The target is small ribosomal subunit protein uS17, from Bacteria candidate phyla.

Target sequence: MTEEIKRKSRRRLNGIVVSTAMQKTVVVRVDRRMPHPKYGKYFTVSKKYKVHDPEGVAKTGDMIEIEECRPLSKDKRWRYVSTVTPVNA
Starting binder sequence: SERERLQREYEAVERRIDRLEDEQDPIVDRYDPLFARYKRIDALARRTGDPELARIAERLLRELMRLFRRAMRLRAEKHRLDRRAARLERRLQS

The predicted pose of the binder on its target:
């Protein structure tokens, strides 16, 4: 009855577009914060993602939402979902 | 050529940055829920004075510190490589 099934949930992240030089792909920097275990201070940890954007919607400087997807290439496992904050509104 | 050598070096630095980010990712993923659990258990231990809860909190804190130190070492190395990549990129553009 209660079997552990491989979940199809996909993580969503928000990040800043830092490059649109590649065709149908944007590079997005996602910043995460790590609190020090004892002090109230945070440290920023960043990672760049190659994100599928076939329609070319995202522009450098945009804050966008991305979602984990099936690997589209060796290094591309994320897709554009929406623009949260455009660079120039 | 010299330009080709610089390009290969730039790409090697970028690949190393990618590997560091991939190594760091699971550390941060593990850290967040562990931190939340530590905060709950530590608060409960202080409220109740329960020595078993205090021991659990100490074990959680030791693990958090291990993960934190490792993440900070990776972060520092990545920052150094980011600066190197930026220097190489400028040379490739001139």
């Amino acid at each position: 009855m209660t079997e552990e099934i491989k979940r199809k949930s996909r993580r969503r992240l928000n990040g800043i577009v830092v490059s649109t030089a590649m065709q149908k792909t944007v590079v997005v920097r996602v910043d995460r914060r790590m609190p020090h275990p004892k002090y109230g201070k945070y440290f920023t940890v960043s990672k760049k993602y190659k994100v599928h954007d076939p329609e070319g919607v995202a522009k450098t400087g945009d804050m966008i939402e991305i979602e984990e997807c099936r690997p589209l290439s060796k290094d591309k496992r994320w897709r554009y979902v929406s623009t949260v904050t455009p660079v120039n509104a | 050529s010299e330009r080709e050598r610089l390009q290969r070096e730039y790409e090697a630095v970028e690949r190393r940055i990618d590997r560091l980010e991939d190594e760091q990712d699971p550390i941060v993923d593990r850290y967040d829920p562990l931190f939340a659990r530590y905060k709950r258990i530590d608060a409960l231990a202080r409220r109740t004075g329960d020595p078993e809860l205090a021991r659990i909190a100490e074990r959680l804190l030791r693990e958090l510190m291990r993960l934190f130190r490792r993440a900070m070492r990776l972060r520092a190395e990545k920052h150094r490589l980011d600066r190197r990549a930026a220097r190489l990129e400028r040379r490739l553009q001139s």

Every structure and every binding outcome below is computed from models, not measured, and should be read as a prediction.

## Candidate 1: Q24I + Y31F

Both replacements sit on helix 1 of the binder. In the parent sequence, Q24 lies against target V45. Y31 covers target M34 and P35, and its side chain hydrogen-bonds to the backbone of P35.

The Q24I + Y31F variant is predicted to bind the target better, and it becomes the new parent sequence. I24 keeps its place against V45. F31 gives up the hydrogen bond but holds M34 and P35 and adds P37. A likely reason is that nonpolar side chains suit this greasy surface, though the two replacements are not separated.

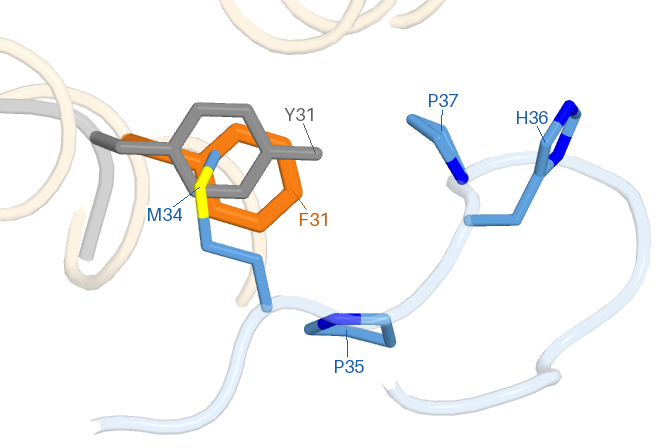
Y31F in close-up, with the old side chain in gray, the new one in orange and target residues M34, P35, H36 and P37 in blue. Throughout, dashed lines are the polar contacts of just the one model drawn; some don't hold up in repeat predictions, and the text doesn't count them.

## Candidate 2: V13T + L64A

V13, on helix 1, has no lasting contact with the target. L64, on helix 2, rests against target P37.

Applied to this binder, V13T + L64A is predicted to be neutral for binding the target, so the parent sequence stands. T13 remains without a contact, and A64 still reaches P37. Elsewhere, binder R75 gains target F43 while V28 loses M34. Presumably a small nonpolar side chain is enough beside P37.

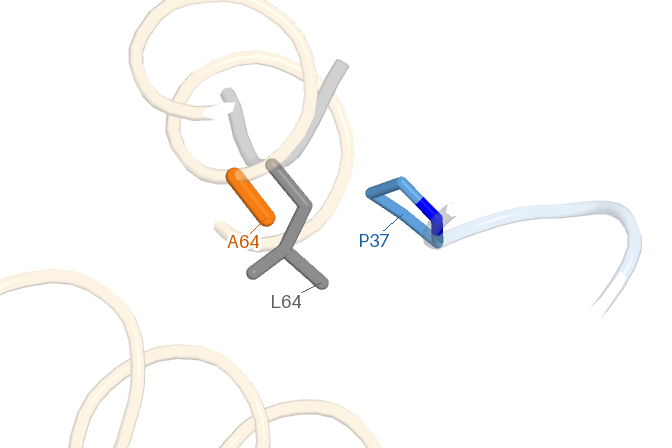
L64A in close-up beside target residue P37.

## Candidate 3: V28W + M65T + F68L + K78Y

V28, on helix 1, touches target R32 and M34. The other three positions are on helix 2: M65 lies against H36 and P37, F68 spans P35, H36, P37 and F43, and K78 makes only a marginal contact with S46.

When V28W + M65T + F68L + K78Y is modeled, the predicted complex with the target is strongly destabilized; the parent sequence is kept. The binder shifts on the target. W28 now meets F43 and V45, T65 has little more than a brush with K38, L68 loses P35, and Y78 stays marginal. Binder D82 gains a salt bridge with K48, but D22 loses its bridge to K47 and D25 its bridge to R32. The loss of nonpolar bulk at 65 and of the aromatic ring at 68 may contribute, but no single replacement can be blamed.

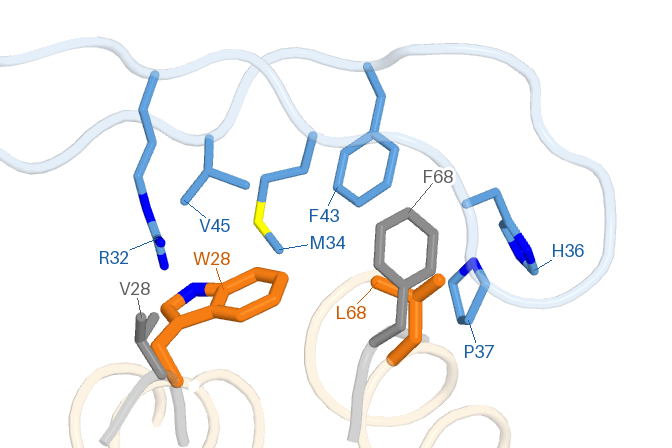
F68L and V28W in close-up, the old binder laid onto the new pose, with target residues R32, M34, H36, P37, F43 and V45.

## Candidate 4: E21I + F35L

Both positions are on helix 1. E21 lies along target K47, and its side chain hydrogen-bonds to the backbone of K48. F35 sits against target P35 and P37.

If E21I + F35L is engineered into this binder, the target is expected to find it a much looser partner, and the parent sequence is retained. I21 keeps K47 but loses the hydrogen bond; L35 keeps P35 but loses P37. The salt bridge from binder D22 to K47 also disappears. Plausibly, an uncharged side chain suits the lysines poorly and leucine covers the prolines less fully than phenylalanine, but the two effects are not separated.

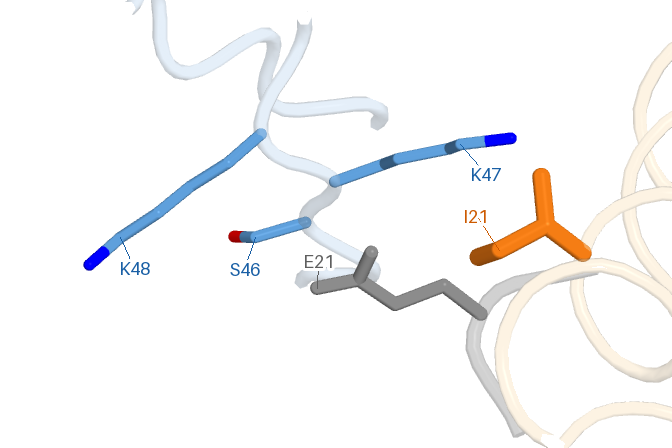
E21I in close-up, with target residues S46, K47 and K48.

## Candidate 5: D32E + R46K + E52A + I56E

D32, on helix 1, forms a salt bridge with target R32. R46, E52 and I56 have no lasting contact with the target.

Bottom line on D32E + R46K + E52A + I56E: predicted binding is essentially unaffected, and the parent sequence does not change. E32 preserves the salt bridge with R32, and the other three positions remain off the interface. The likely explanation is that the acidic charge at position 32 is conserved.

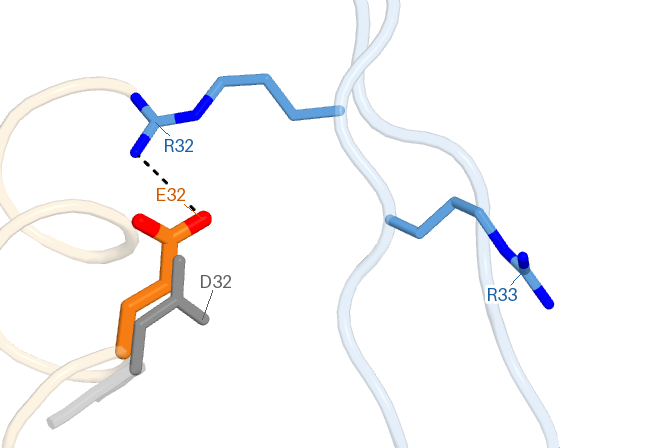
D32E in close-up, with target residues R32 and R33.

## Candidate 6: V13T + D25E + E52A + Q93N

D25, on helix 1, bridges target R32 and K47. V13, E52 and Q93 lie away from lasting target contacts.

Logged V13T + D25E + E52A + Q93N. Predicted affinity for the target: maintained, with no change of parent sequence. E25 holds the salt bridge to K47 but drops the one to R32. The other three replacements add no contact. Keeping a negative charge near K47 probably preserves most of what position 25 offers.

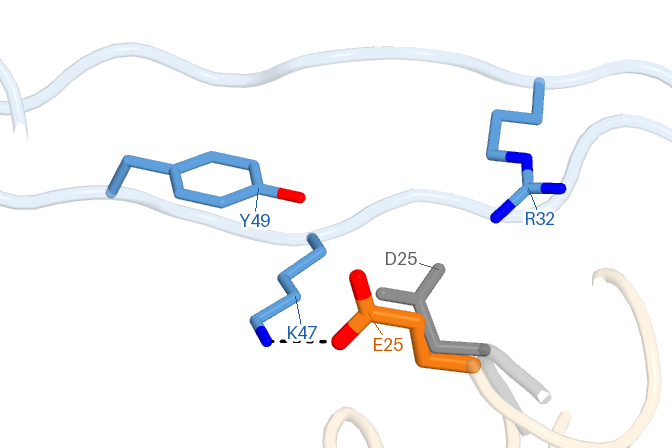
D25E in close-up, with target residues R32, K47 and Y49.

## Candidate 7: L61M + F68E + R75N + K78G

All four positions are on helix 2. L61 touches target P37 and K38, F68 covers P35, H36, P37 and F43, and R75 hydrogen-bonds through its side chain to the backbone of T44. K78 is only marginally near S46.

The L61M + F68E + R75N + K78G variant is predicted to bind the target far worse, leaving the parent sequence in place. The pose shifts. M61 keeps both neighbors, N75 gains contacts with S46 and V45, and E68 still lies near H36, P37 and F43. On helix 1, however, E21, D22 and I24 lose contacts with K47 or V45. A charged side chain at 68 is a probable liability among nonpolar neighbors, although the other replacements may contribute.

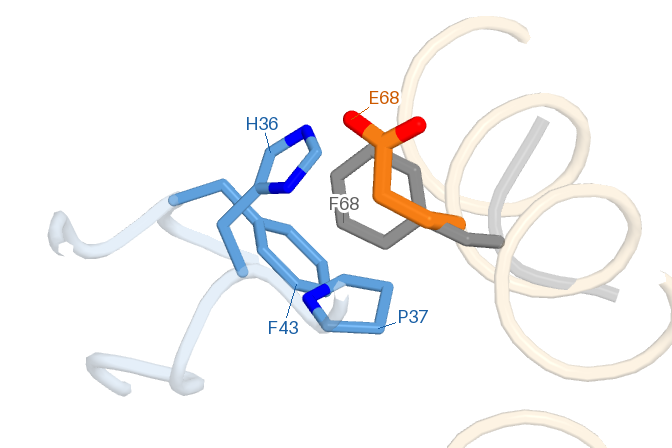
F68E in close-up, the old binder laid onto the new pose, with target residues H36, P37 and F43.

## Candidate 8: E4A + E11D + D25E + A54V

D25 again starts with salt bridges to target R32 and K47. E4, E11 and A54 make no lasting contact.

Applied to this binder, E4A + E11D + D25E + A54V is predicted to be neutral for binding the target, and the parent sequence carries on. E25 keeps K47, loses R32 and gains a hydrogen bond to Y49. The retained acid again offers a reasonable explanation.

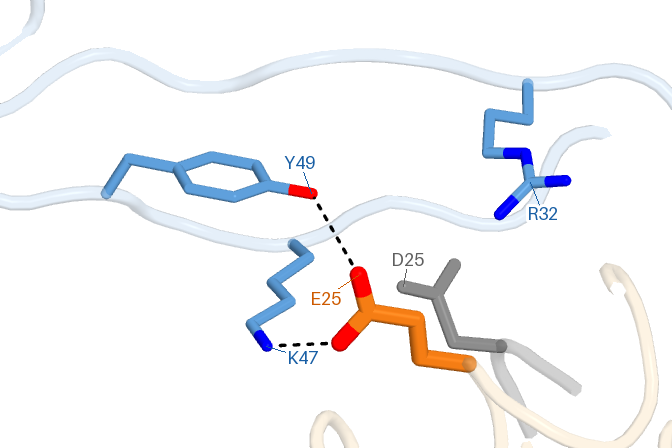
D25E in close-up within the E4A + E11D + D25E + A54V variant, with target residues R32, K47 and Y49.

## Candidate 9: D25E + D32E + E52A + L92I

This candidate lengthens two acids on helix 1: D25, which bridges target R32 and K47, and D32, which bridges R32. E52 and L92 have no lasting contact.

When D25E + D32E + E52A + L92I is modeled, the predicted complex with the target is about as stable as before; the parent sequence holds. E25 pairs with R11 and K47 and hydrogen-bonds to Y49, while E32 keeps R32. Both replacements conserve charge, which fits the small effect.

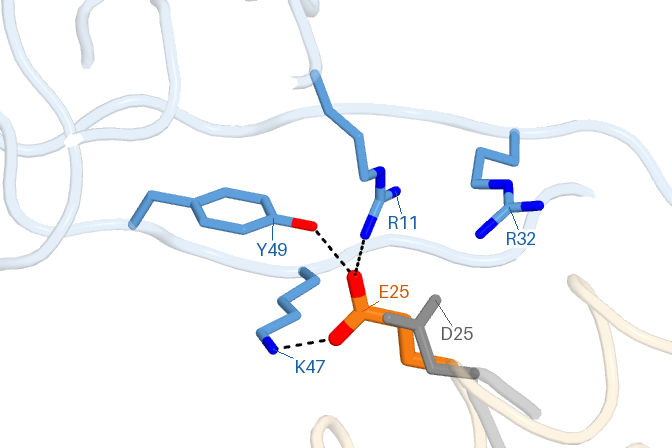
D25E in close-up within the D25E + D32E + E52A + L92I variant, with target residues R11, R32, K47 and Y49.

## Candidate 10: L64R + F68N

Both positions are on helix 2. L64 rests against target P37, and F68 covers P35, H36, P37 and F43.

If L64R + F68N is engineered into this binder, the target is expected to find it a far looser partner. The parent sequence remains. The model gives no reliable placement, so no new contacts can be read. Putting a charged and a polar side chain where two nonpolar ones sat is the likely problem.

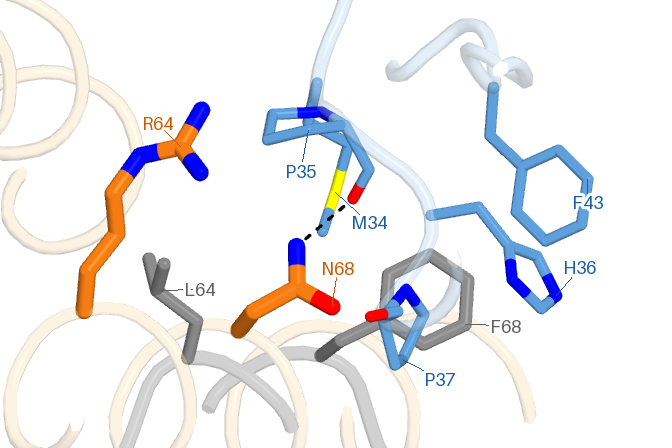
F68N and L64R in close-up, with target residues M34, P35, H36, P37 and F43.

## Candidate 11: V28A + A71V

V28, on helix 1, touches target R32 and M34; A71, on helix 2, touches M34.

Bottom line on V28A + A71V: predicted binding is roughly unchanged, and so is the parent sequence. A28 keeps R32 but loses M34, which V71 still contacts. Binder I24 loses V45, and L61 loses K38. Both new side chains are small and nonpolar, like the old ones, which may be why the change is tolerated.

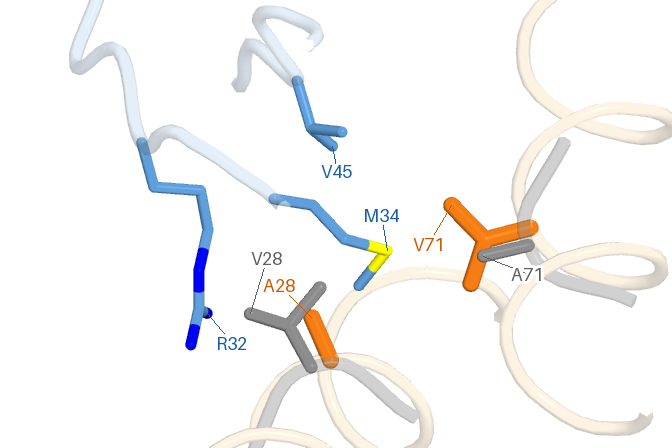
V28A and A71V in close-up, with target residues R32, M34 and V45.

## Candidate 12: E21R + F35W + L64I + F68M

E21 serves target K47 and K48, F35 covers P35 and P37, L64 meets P37, and F68 spans P35, H36, P37 and F43.

Logged E21R + F35W + L64I + F68M. Predicted affinity for the target: much worsened, so the parent sequence stays. No dependable pose emerges, and the new contacts are unknown. The positive charge of R21 near two lysines is a plausible cause, but it cannot be separated from the other three replacements.

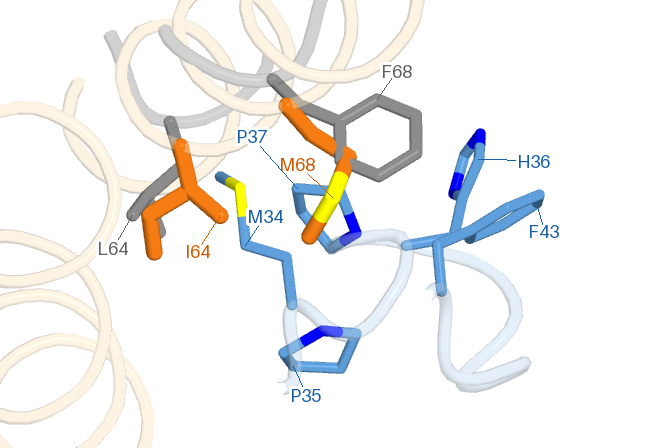
F68M and L64I in close-up, the variant laid onto the earlier design's pose, with target residues M34, P35, H36, P37 and F43.

## Candidate 13: F35Y + L64T + F68E + A71R

F35 covers target P35 and P37, L64 touches P37, F68 spans P35 through P37 and F43, and A71 meets M34.

The F35Y + L64T + F68E + A71R variant is predicted to bind the target far worse, and the parent sequence persists. Again the model cannot settle on a pose. Two charged side chains entering a mostly nonpolar region may explain this, though the individual contributions are unresolved.

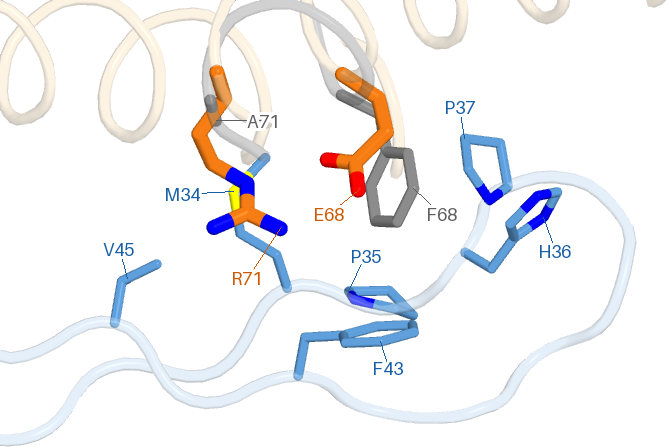
F68E and A71R in close-up, the variant laid onto the earlier design's pose, with target residues M34, P35, H36, P37, F43 and V45.

## Candidate 14: E21A + F31L + F35G + F68L

E21 contacts target K47 and the backbone of K48. F31 covers M34, P35 and P37, F35 covers P35 and P37, and F68 spans P35, H36, P37 and F43.

Applied to this binder, E21A + F31L + F35G + F68L is predicted to be severely detrimental to binding the target; the parent sequence is unchanged. A21 keeps only K47, L31 only M34, G35 touches nothing, and L68 reaches M34 and H36. Losing three aromatic rings probably strips cover from the prolines.

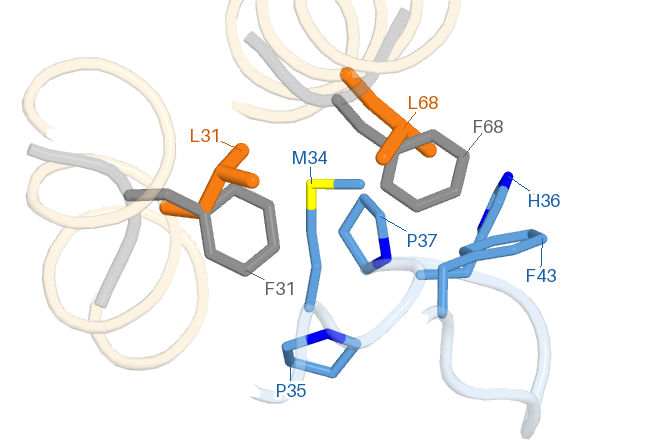
F68L and F31L in close-up, with target residues M34, P35, H36, P37 and F43.

## Candidate 15: L64K + F68I

L64 rests against target P37, and F68 covers P35, H36, P37 and F43.

When L64K + F68I is modeled, the predicted complex with the target is strongly destabilized, and the parent sequence stays. No trustworthy pose is available. Lysine's charge beside P37 and the missing ring at 68 are both possible causes.

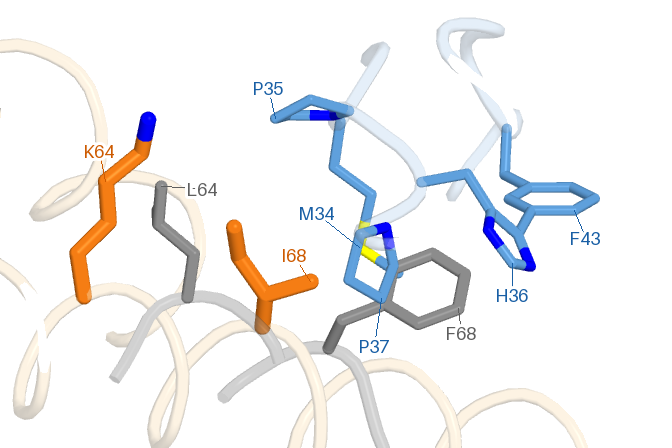
F68I and L64K in close-up, with target residues M34, P35, H36, P37 and F43.

## Candidate 16: E2R + V28E + E58R + L64T

V28 touches target R32 and M34, and L64 touches P37. E2 and E58 have no lasting contact.

If E2R + V28E + E58R + L64T is engineered into this binder, the target is expected to find it a tighter partner, and this candidate becomes the parent sequence. E28 forms a salt bridge with R32 while keeping M34, and T64 keeps P37. R2 and R58 stay off the target. The pose shifts: binder Y10 gains S19 and A21, and Q7 hydrogen-bonds to the backbone of A21, while D22, I24 and D25 each lose a contact. The new acid opposite R32 is a likely contributor, but the replacements are not isolated.

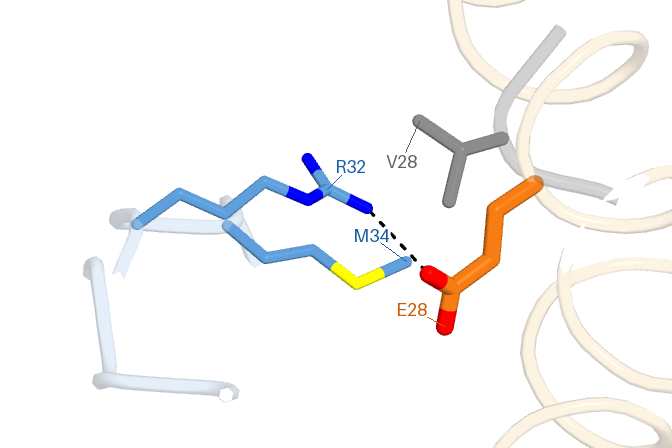
V28E in close-up, the old binder laid onto the new pose, with target residues R32 and M34.

## Overall best

The last candidate is the best overall, and its predicted binding is far better than that of the starting design. It combines Q24I + Y31F with E2R + V28E + E58R + L64T.

Final binder sequence: SRRERLQREYEAVERRIDRLEDEIDPIEDRFDPLFARYKRIDALARRTGDPELARIARRLLRETMRLFRRAMRLRAEKHRLDRRAARLERRLQS

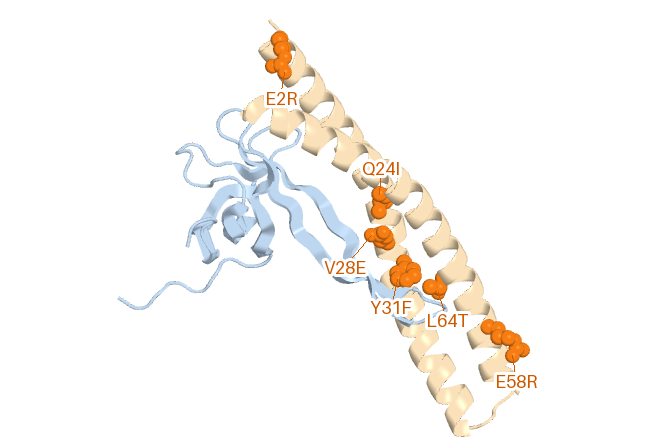
The whole final complex, target in pale blue and binder in pale orange, with side chains that differ from the start shown as orange spheres.

## What this target wants from a binder

The predictions favor a nonpolar, largely aromatic core facing target M34, P35, H36, P37 and F43. Binder positions 31, 35 and 68 carry it, and phenylalanine is the favored residue at each. Every candidate that replaces F35 or F68 is predicted to be far worse, whether the newcomer is charged, polar or merely a different nonpolar residue. Those replacements always come with others, so the pattern is consistent but not proof for either position alone.

Around that core, the predictions favor acids facing the target's basic residues. Positions 25 and 32 accept aspartate or glutamate, near K47 and R32 respectively. E21 is best kept beside K47 and K48: isoleucine, arginine and alanine there all appear in much weaker candidates, again in company. Position 28 tolerates valine or alanine, and glutamate there belongs to the best design.

Position 64 is more permissive: alanine and threonine each appear in candidates that hold or improve predicted binding. Arginine and lysine there appear only in failing combinations that also alter F68, so their own effect is unknown. Position 71 accepts alanine or valine.

What to avoid, on this evidence, is trading away the phenylalanines, placing charge within the nonpolar core, or removing the acid at 21. Replacements at positions without target contact, such as 13 and 52, appear in candidates with little predicted change and offer little leverage.